The binder covers a surface of a Pseudomonas S24 family peptidase made of several β-strands and their flanking loops, where exposed backbone and nonpolar side chains lie among charged residues. All structures and binding effects described here are computed, not measured.

Target sequence: MNAALDFEIDDMPQLSLDDLMQIRAPWTYLVKIEGESMQGIGMYSGDLLVVDRSVEAKHGDIVIAAVNGEPTCKRMCREHGVLVLRSENPKYPSRYIMEGDTFEVWGVVRFSVRDHDRVSG

Starting minibinder, 91 residues: GVLYDEVYTVTINGVEHTIIVRYEEENGKLWAVVFLVGEYLLRVRVERKNEDGSITIIARVELIVDDDPDNPTLTIRIEGEDDSAEIIYRL

Binder strand 7 pairs with the backbone of target Leu30, Lys32 and Glu34. Strands 4 and 6 bring binder Leu42, Val44 and Ile78 against target Trp106, while binder Arg77 forms a salt bridge with target Glu34. All mutations are in the binder, and each variant is compared with its parent, the best design up to that point.

Here Leu42Ser/Glu81Asp is examined, and predicted binding is diminished. In the parent, Leu42 on strand 4 rests against target Trp106, and Glu81, in a loop, lies near the like charge of target Glu70. Serine gives up nonpolar surface and aspartate keeps the negative charge. The variant cannot be placed reliably on the target, so its contacts are unknown and neither mutation can be singled out.

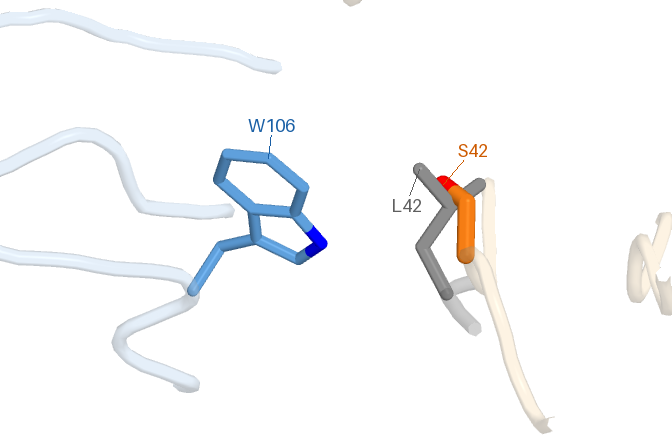
Leu42Ser beside target Trp106, with the old side chain in gray, the new one in orange and the target in blue. Each close-up shows one of several predicted models, with close polar atoms joined by dashes; the description keeps to bonds found in a majority of the models.

The Arg43Asp/Arg77Ala variant is predicted to bind less tightly than the parent. Arg43 on strand 4 only grazes the target around Thr102 and Glu104, whereas Arg77 on strand 6 supplies the salt bridge to target Glu34. No dependable bound structure emerges, but removing positive charge beside both glutamates plausibly weakens attraction.

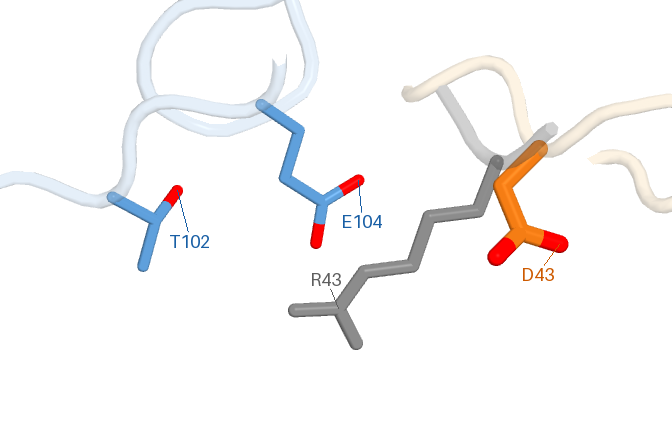
Arg43Asp with target Thr102 and Glu104.

With Arg77Leu applied alone, binding is expected to be reduced. Leucine cannot form the salt bridge to target Glu34, and the binding mode again becomes uncertain. The starting interface therefore appears to depend on this charge pair.

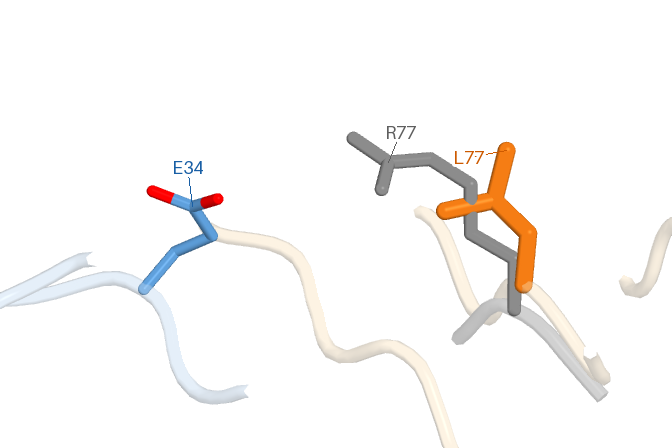
Arg77Leu with target Glu34.

Introducing Arg43Glu gives looser predicted binding. The arginine makes only marginal contact, and the variant has no trustworthy placement to inspect. Repulsion from target Glu104 is a reasonable inference, consistent with the earlier variant carrying aspartate here. The starting design remains the parent.

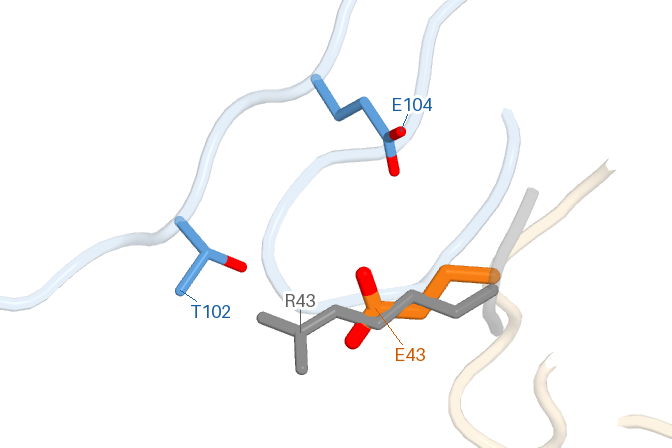
Arg43Glu, laid onto the parent's pose, with target Thr102 and Glu104.

Ala85Phe is predicted to be strongly affinity-enhancing. The alanine, on strand 7, scarcely reaches target Val31 and Lys32, whereas the phenyl ring settles among target Val31, Ile33, Pro71, Thr72 and Cys73. Filling this largely nonpolar pocket probably anchors the paired strand, outweighing the loss of hydrogen bonds from binder Ser84 to target Glu34 and from binder Arg90 to the backbone of target Ile23. This variant becomes the parent.

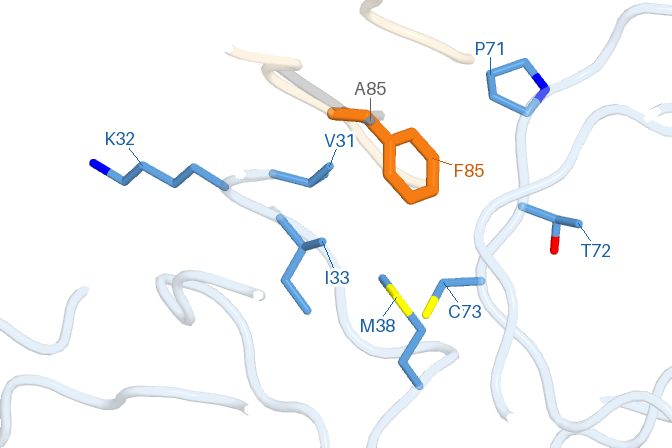
Ala85Phe with target Val31, Ile33, Pro71, Thr72 and Cys73.

For Trp31Thr, the prediction is essentially no change in binding. Trp31 on strand 3 leans on target loop residues Asn68 and Gly69, while threonine makes no lasting contact. Either the indole contributes little, or new contacts compensate, including a hydrogen bond from binder Arg45 to the backbone of target Asn68. The mutation is not kept.

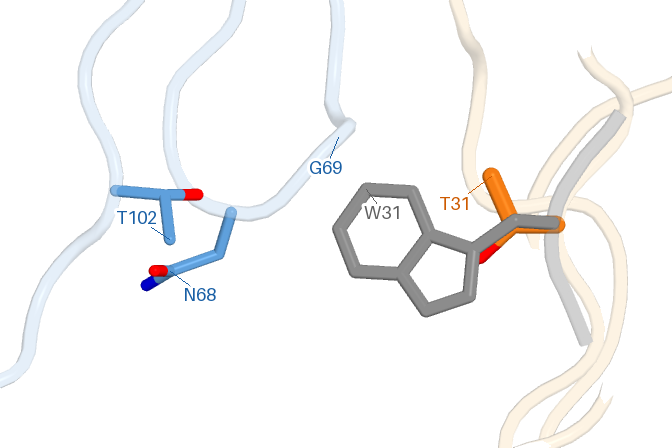
Trp31Thr with target Asn68, Gly69 and Thr102.

When Arg45Leu/Ser84Val is examined, computed binding is enhanced. Position 45 on strand 4 keeps its backbone hydrogen bond with target Gly69, as does position 84 on strand 7 with target Glu34, so local contacts do not explain the gain. Elsewhere, binder Asp83 gains contact with target Ile33 and binder Arg90 with target Ile23 and Arg24, while Phe85 loses target Val31. Valine's preference for β-strands may help, but the mutations are not separated. Both are carried forward.

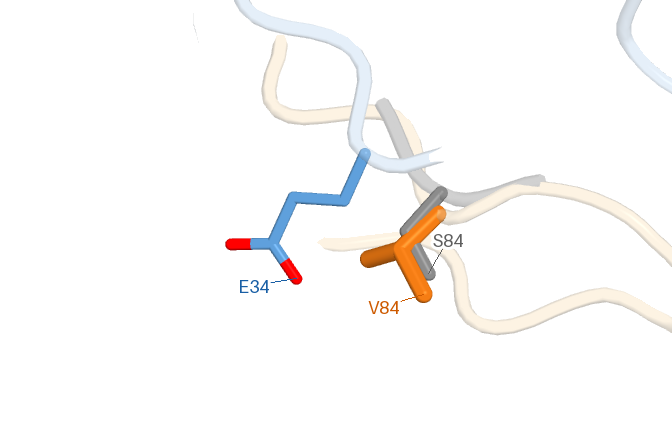
Ser84Val with target Glu34.

The Trp31Phe/Ile87Leu variant is modelled as binding more tightly than the parent. Phe31 only brushes target Asn68 and Gly69, against which the tryptophan lay. On strand 7, Leu87 retains the isoleucine's contacts with target Tyr29 and Trp106 but not Val31, and binder Leu45 now reaches target Glu70. Leucine's branching may fit better between the two aromatic residues, although the gain belongs to the pair of mutations. This variant is the new parent.

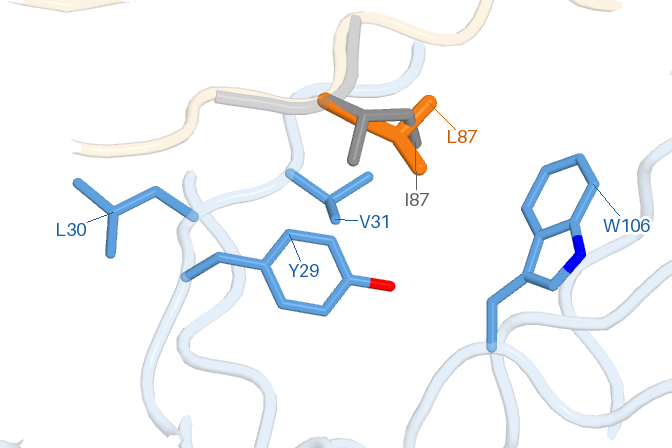
Ile87Leu with target Tyr29, Leu30, Val31 and Trp106.

With Val44Trp/Tyr89Glu applied, predicted binding is greatly reduced. Val44 on strand 4 sits against target Trp106, but the much larger tryptophan meets target Pro71 instead. Glu89 on strand 7 still touches target Tyr29, now without an aromatic ring. Binder Glu39 loses its salt bridge to target Arg53, and binder Tyr40 its hold on target Glu104, suggesting that added bulk displaces strand 4. Either mutation could contribute, and neither is kept.

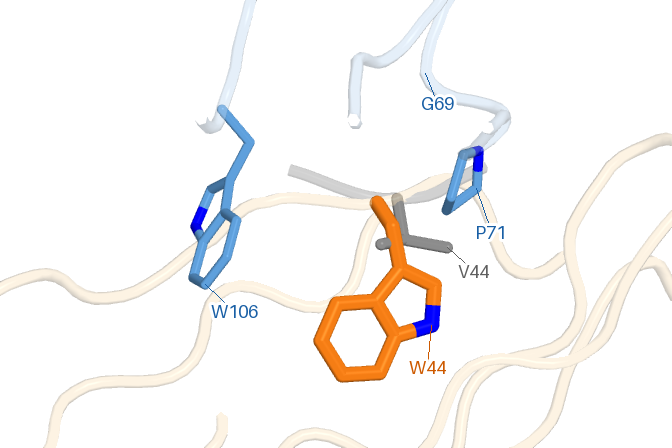
Val44Trp with target Gly69, Pro71 and Trp106.

Introducing Tyr40Arg/Tyr89Phe leaves predicted binding steady. On strand 4, the hydrogen bond and packing between Tyr40 and target Glu104 give way to a salt bridge with the same residue. Phe89 lies against target Tyr29 as the tyrosine did, which suggests that the hydroxyl is dispensable. The parent is unchanged.

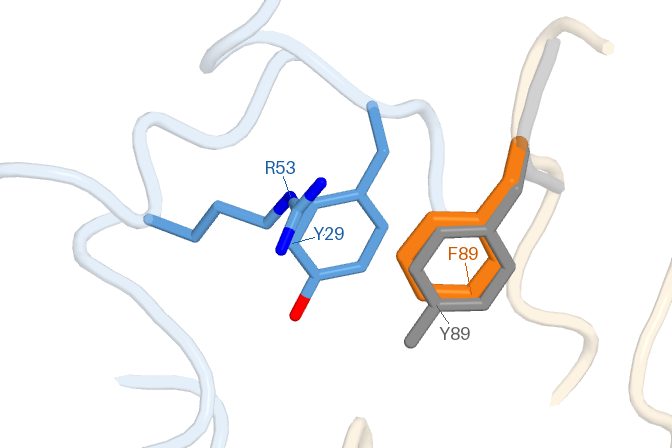
Tyr89Phe with target Tyr29 and Arg53.

Asp83Ala is computed to be affinity-neutral. Asp83 on strand 7 contacts target Ile33 and hydrogen-bonds to target Ser37 and the backbone of Glu36. Alanine gives up these bonds and hardly meets the target, though binder Val84 gains contact with target Glu34. Such polar bonds may yield little net benefit because water can satisfy the same groups. The parent retains aspartate.

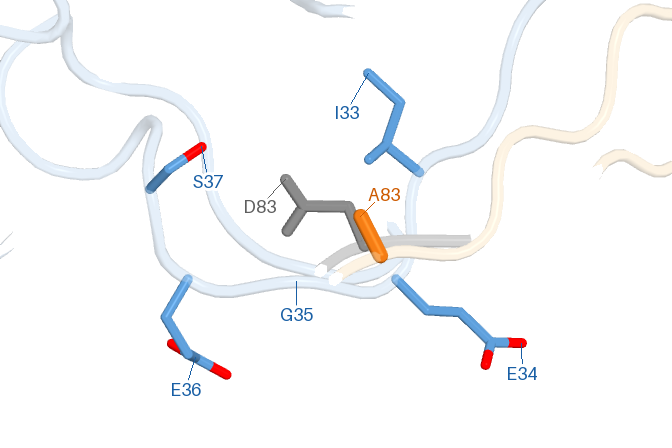
Asp83Ala with target Ile33, Glu34, Gly35, Glu36 and Ser37.

Here Arg77Tyr is examined, and modelled binding is about the same. In this parent Arg77 only skims target Glu34, and tyrosine finds no persistent partner. The contrast with Arg77Leu probably reflects context, since there is now no salt bridge to lose and Phe85 helps secure the interface. Tyrosine is not carried forward.

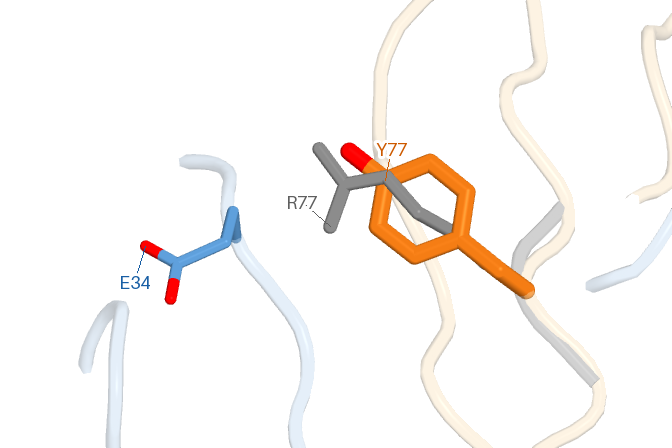
Arg77Tyr with target Glu34.

The Leu45Ala/Leu87Arg variant is predicted to bind far less tightly than the parent. Ala45 preserves the backbone bond with target Gly69 but no longer reaches target Glu70. Arg87 still lies against target Tyr29 and Trp106, yet brings positive charge into a nonpolar site near target Arg53, and binder Tyr89 loses contact with target Tyr29. Charge burial and repulsion are likely costs, although the smaller side chain at 45 may share responsibility. Both mutations are dropped.

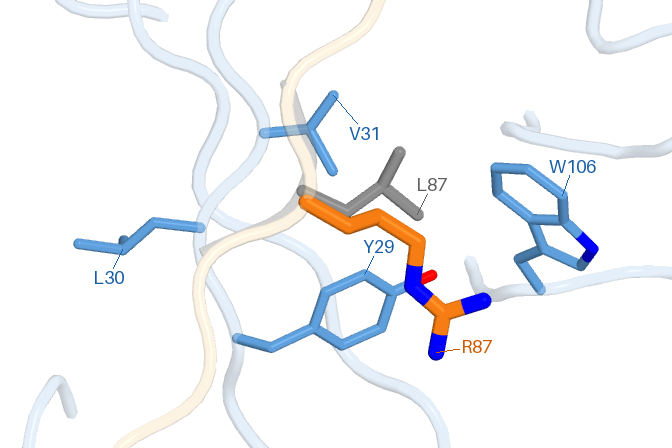
Leu87Arg with target Tyr29, Leu30, Val31 and Trp106.

With Leu42Phe/Leu87Val applied, binding is expected to be reduced. Phe42 maintains contact with target Trp106, as does the shorter Val87, which however loses target Tyr29. Binder Val44 also parts from target Trp106, Ile78 from target Pro71, and Glu39 from target Arg53. Extra bulk at one position and too little reach at the other may together disturb the nonpolar cluster. The parent stands.

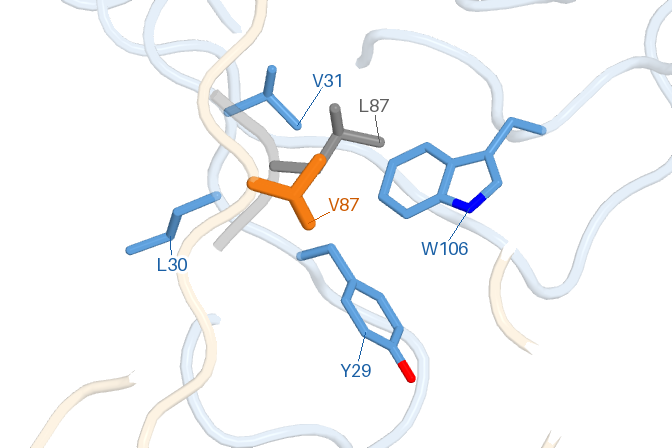
Leu87Val with target Tyr29, Leu30, Val31 and Trp106.

Introducing Leu41Ile/Phe85Leu gives looser computed binding. Position 41 on strand 4 is peripheral with either side chain. Leu85 touches target Val31 and Ile33 but lacks the ring's contacts with target Pro71, Thr72 and Cys73. Incomplete filling of the pocket is the likelier cause and agrees with the weaker prediction for alanine here, though this mutation is not isolated. Neither is retained.

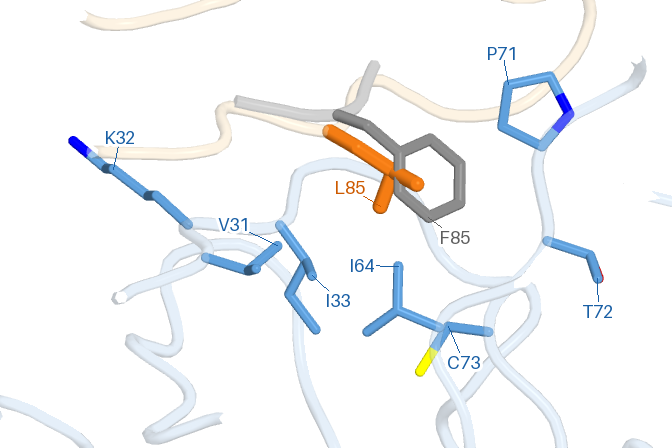
Phe85Leu with target Val31, Ile33, Pro71, Thr72 and Cys73.

Arg77Pro/Leu87Ile is predicted to be strongly affinity-reducing. Position 77 has little contact to lose, but proline lacks an amide hydrogen and may distort strand 6, which would explain why tyrosine is tolerated there. Ile87 touches target Trp106 without reaching Tyr29, and binder Leu42 and Val44 both lose target Trp106, despite new backbone bonds from binder Leu41. The return to isoleucine may account for part of the decline, and the variant is set aside.

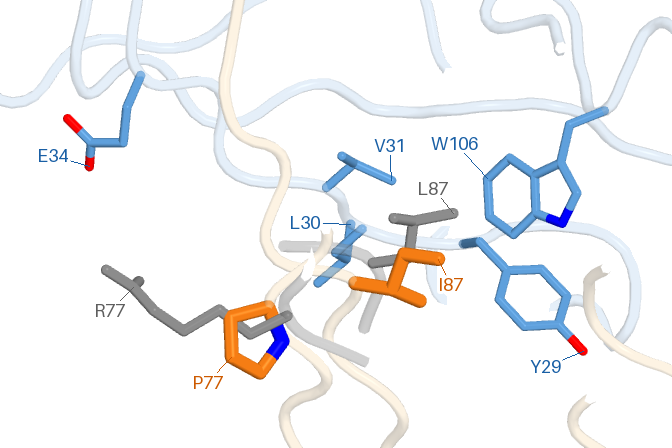
Arg77Pro/Leu87Ile with target Tyr29, Val31, Glu34 and Trp106.

For Tyr40Arg alone, the prediction is no appreciable effect on binding. A salt bridge again replaces the tyrosine's hydrogen bond and packing with target Glu104. Binder Arg43 gains a backbone hydrogen bond to that glutamate, while binder Arg90 loses its contacts with target Arg24. The exchange appears roughly even, and the parent keeps tyrosine.

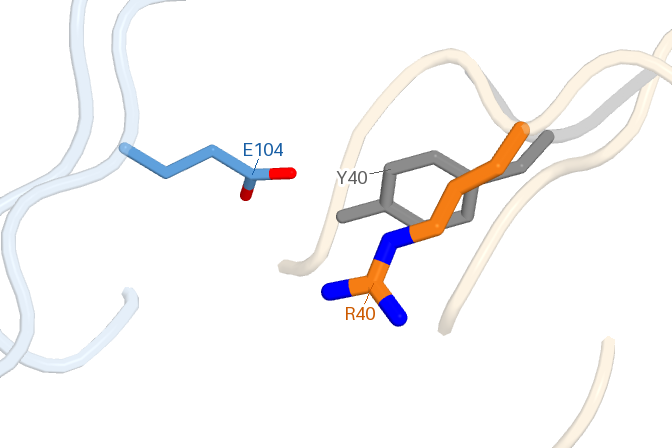
Tyr40Arg with target Glu104.

When Asp83Tyr/Val84Asn is examined, predicted binding is essentially unaffected. Tyr83 trades the aspartate's contacts with target Ile33, Glu36 and Ser37 for a place against target Glu70 and Pro71. Asn84 preserves the backbone pairing with target Glu34 and adds a hydrogen bond and packing there. This end of strand 7 seems to accept several arrangements, and the parent is retained.

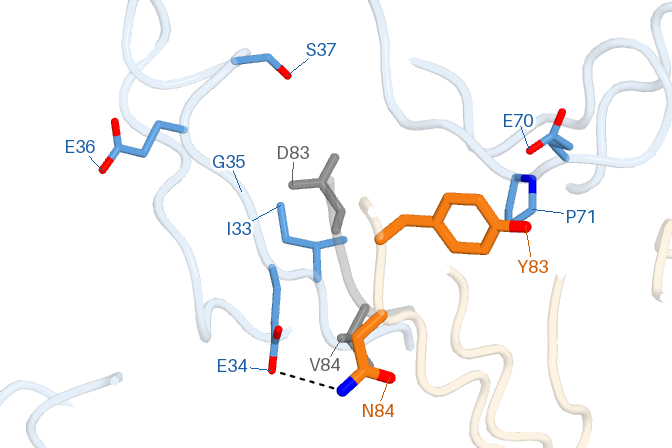
Asp83Tyr/Val84Asn with target Ile33, Glu34, Glu36, Ser37, Glu70 and Pro71.

The best design of the series is Trp31Phe/Arg45Leu/Ser84Val/Ala85Phe/Ile87Leu. It is predicted to bind far better than the starting design, with a confidently modelled interface.

Final sequence: GVLYDEVYTVTINGVEHTIIVRYEEENGKLFAVVFLVGEYLLRVLVERKNEDGSITIIARVELIVDDDPDNPTLTIRIEGEDDVFELIYRL

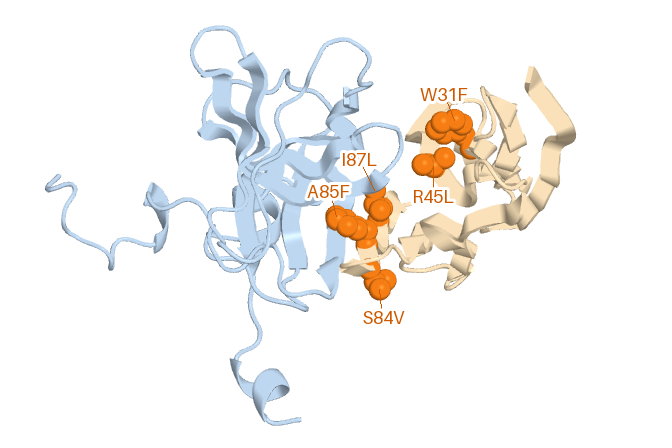
The final complex, with the target in pale blue, the binder in pale orange and the side chains that differ from the start as orange spheres.

The predictions favor a binder that pairs its backbone at positions 84, 86 and 88 with target Glu34, Lys32 and Leu30, and places well-fitted nonpolar side chains in between. The clearest preference is for phenylalanine at binder position 85, reaching from target Ile33 across to Pro71, Thr72 and Cys73. Leucine appears to suit position 87, against target Tyr29 and Trp106, while the medium and small aliphatic side chains of binder Leu42, Val44 and Ile78 complete the cover of that tryptophan. Binder Leu45 and Val84 are favored as a pair, as is Phe31 together with Leu87. The rim is more permissive: binder position 40 can meet target Glu104 with tyrosine or arginine, position 89 tolerates tyrosine or phenylalanine, and position 83 accepts very different side chains.

The predictions argue against a smaller side chain at binder position 85, an acid at 43 near target Glu104, and removal of Arg77 while it bridges to target Glu34. On the less direct evidence of paired mutations, they also disfavor positive charge or shorter reach at 87, serine or phenylalanine at 42, bulk at 44, an acid at 89, and proline within strand 6.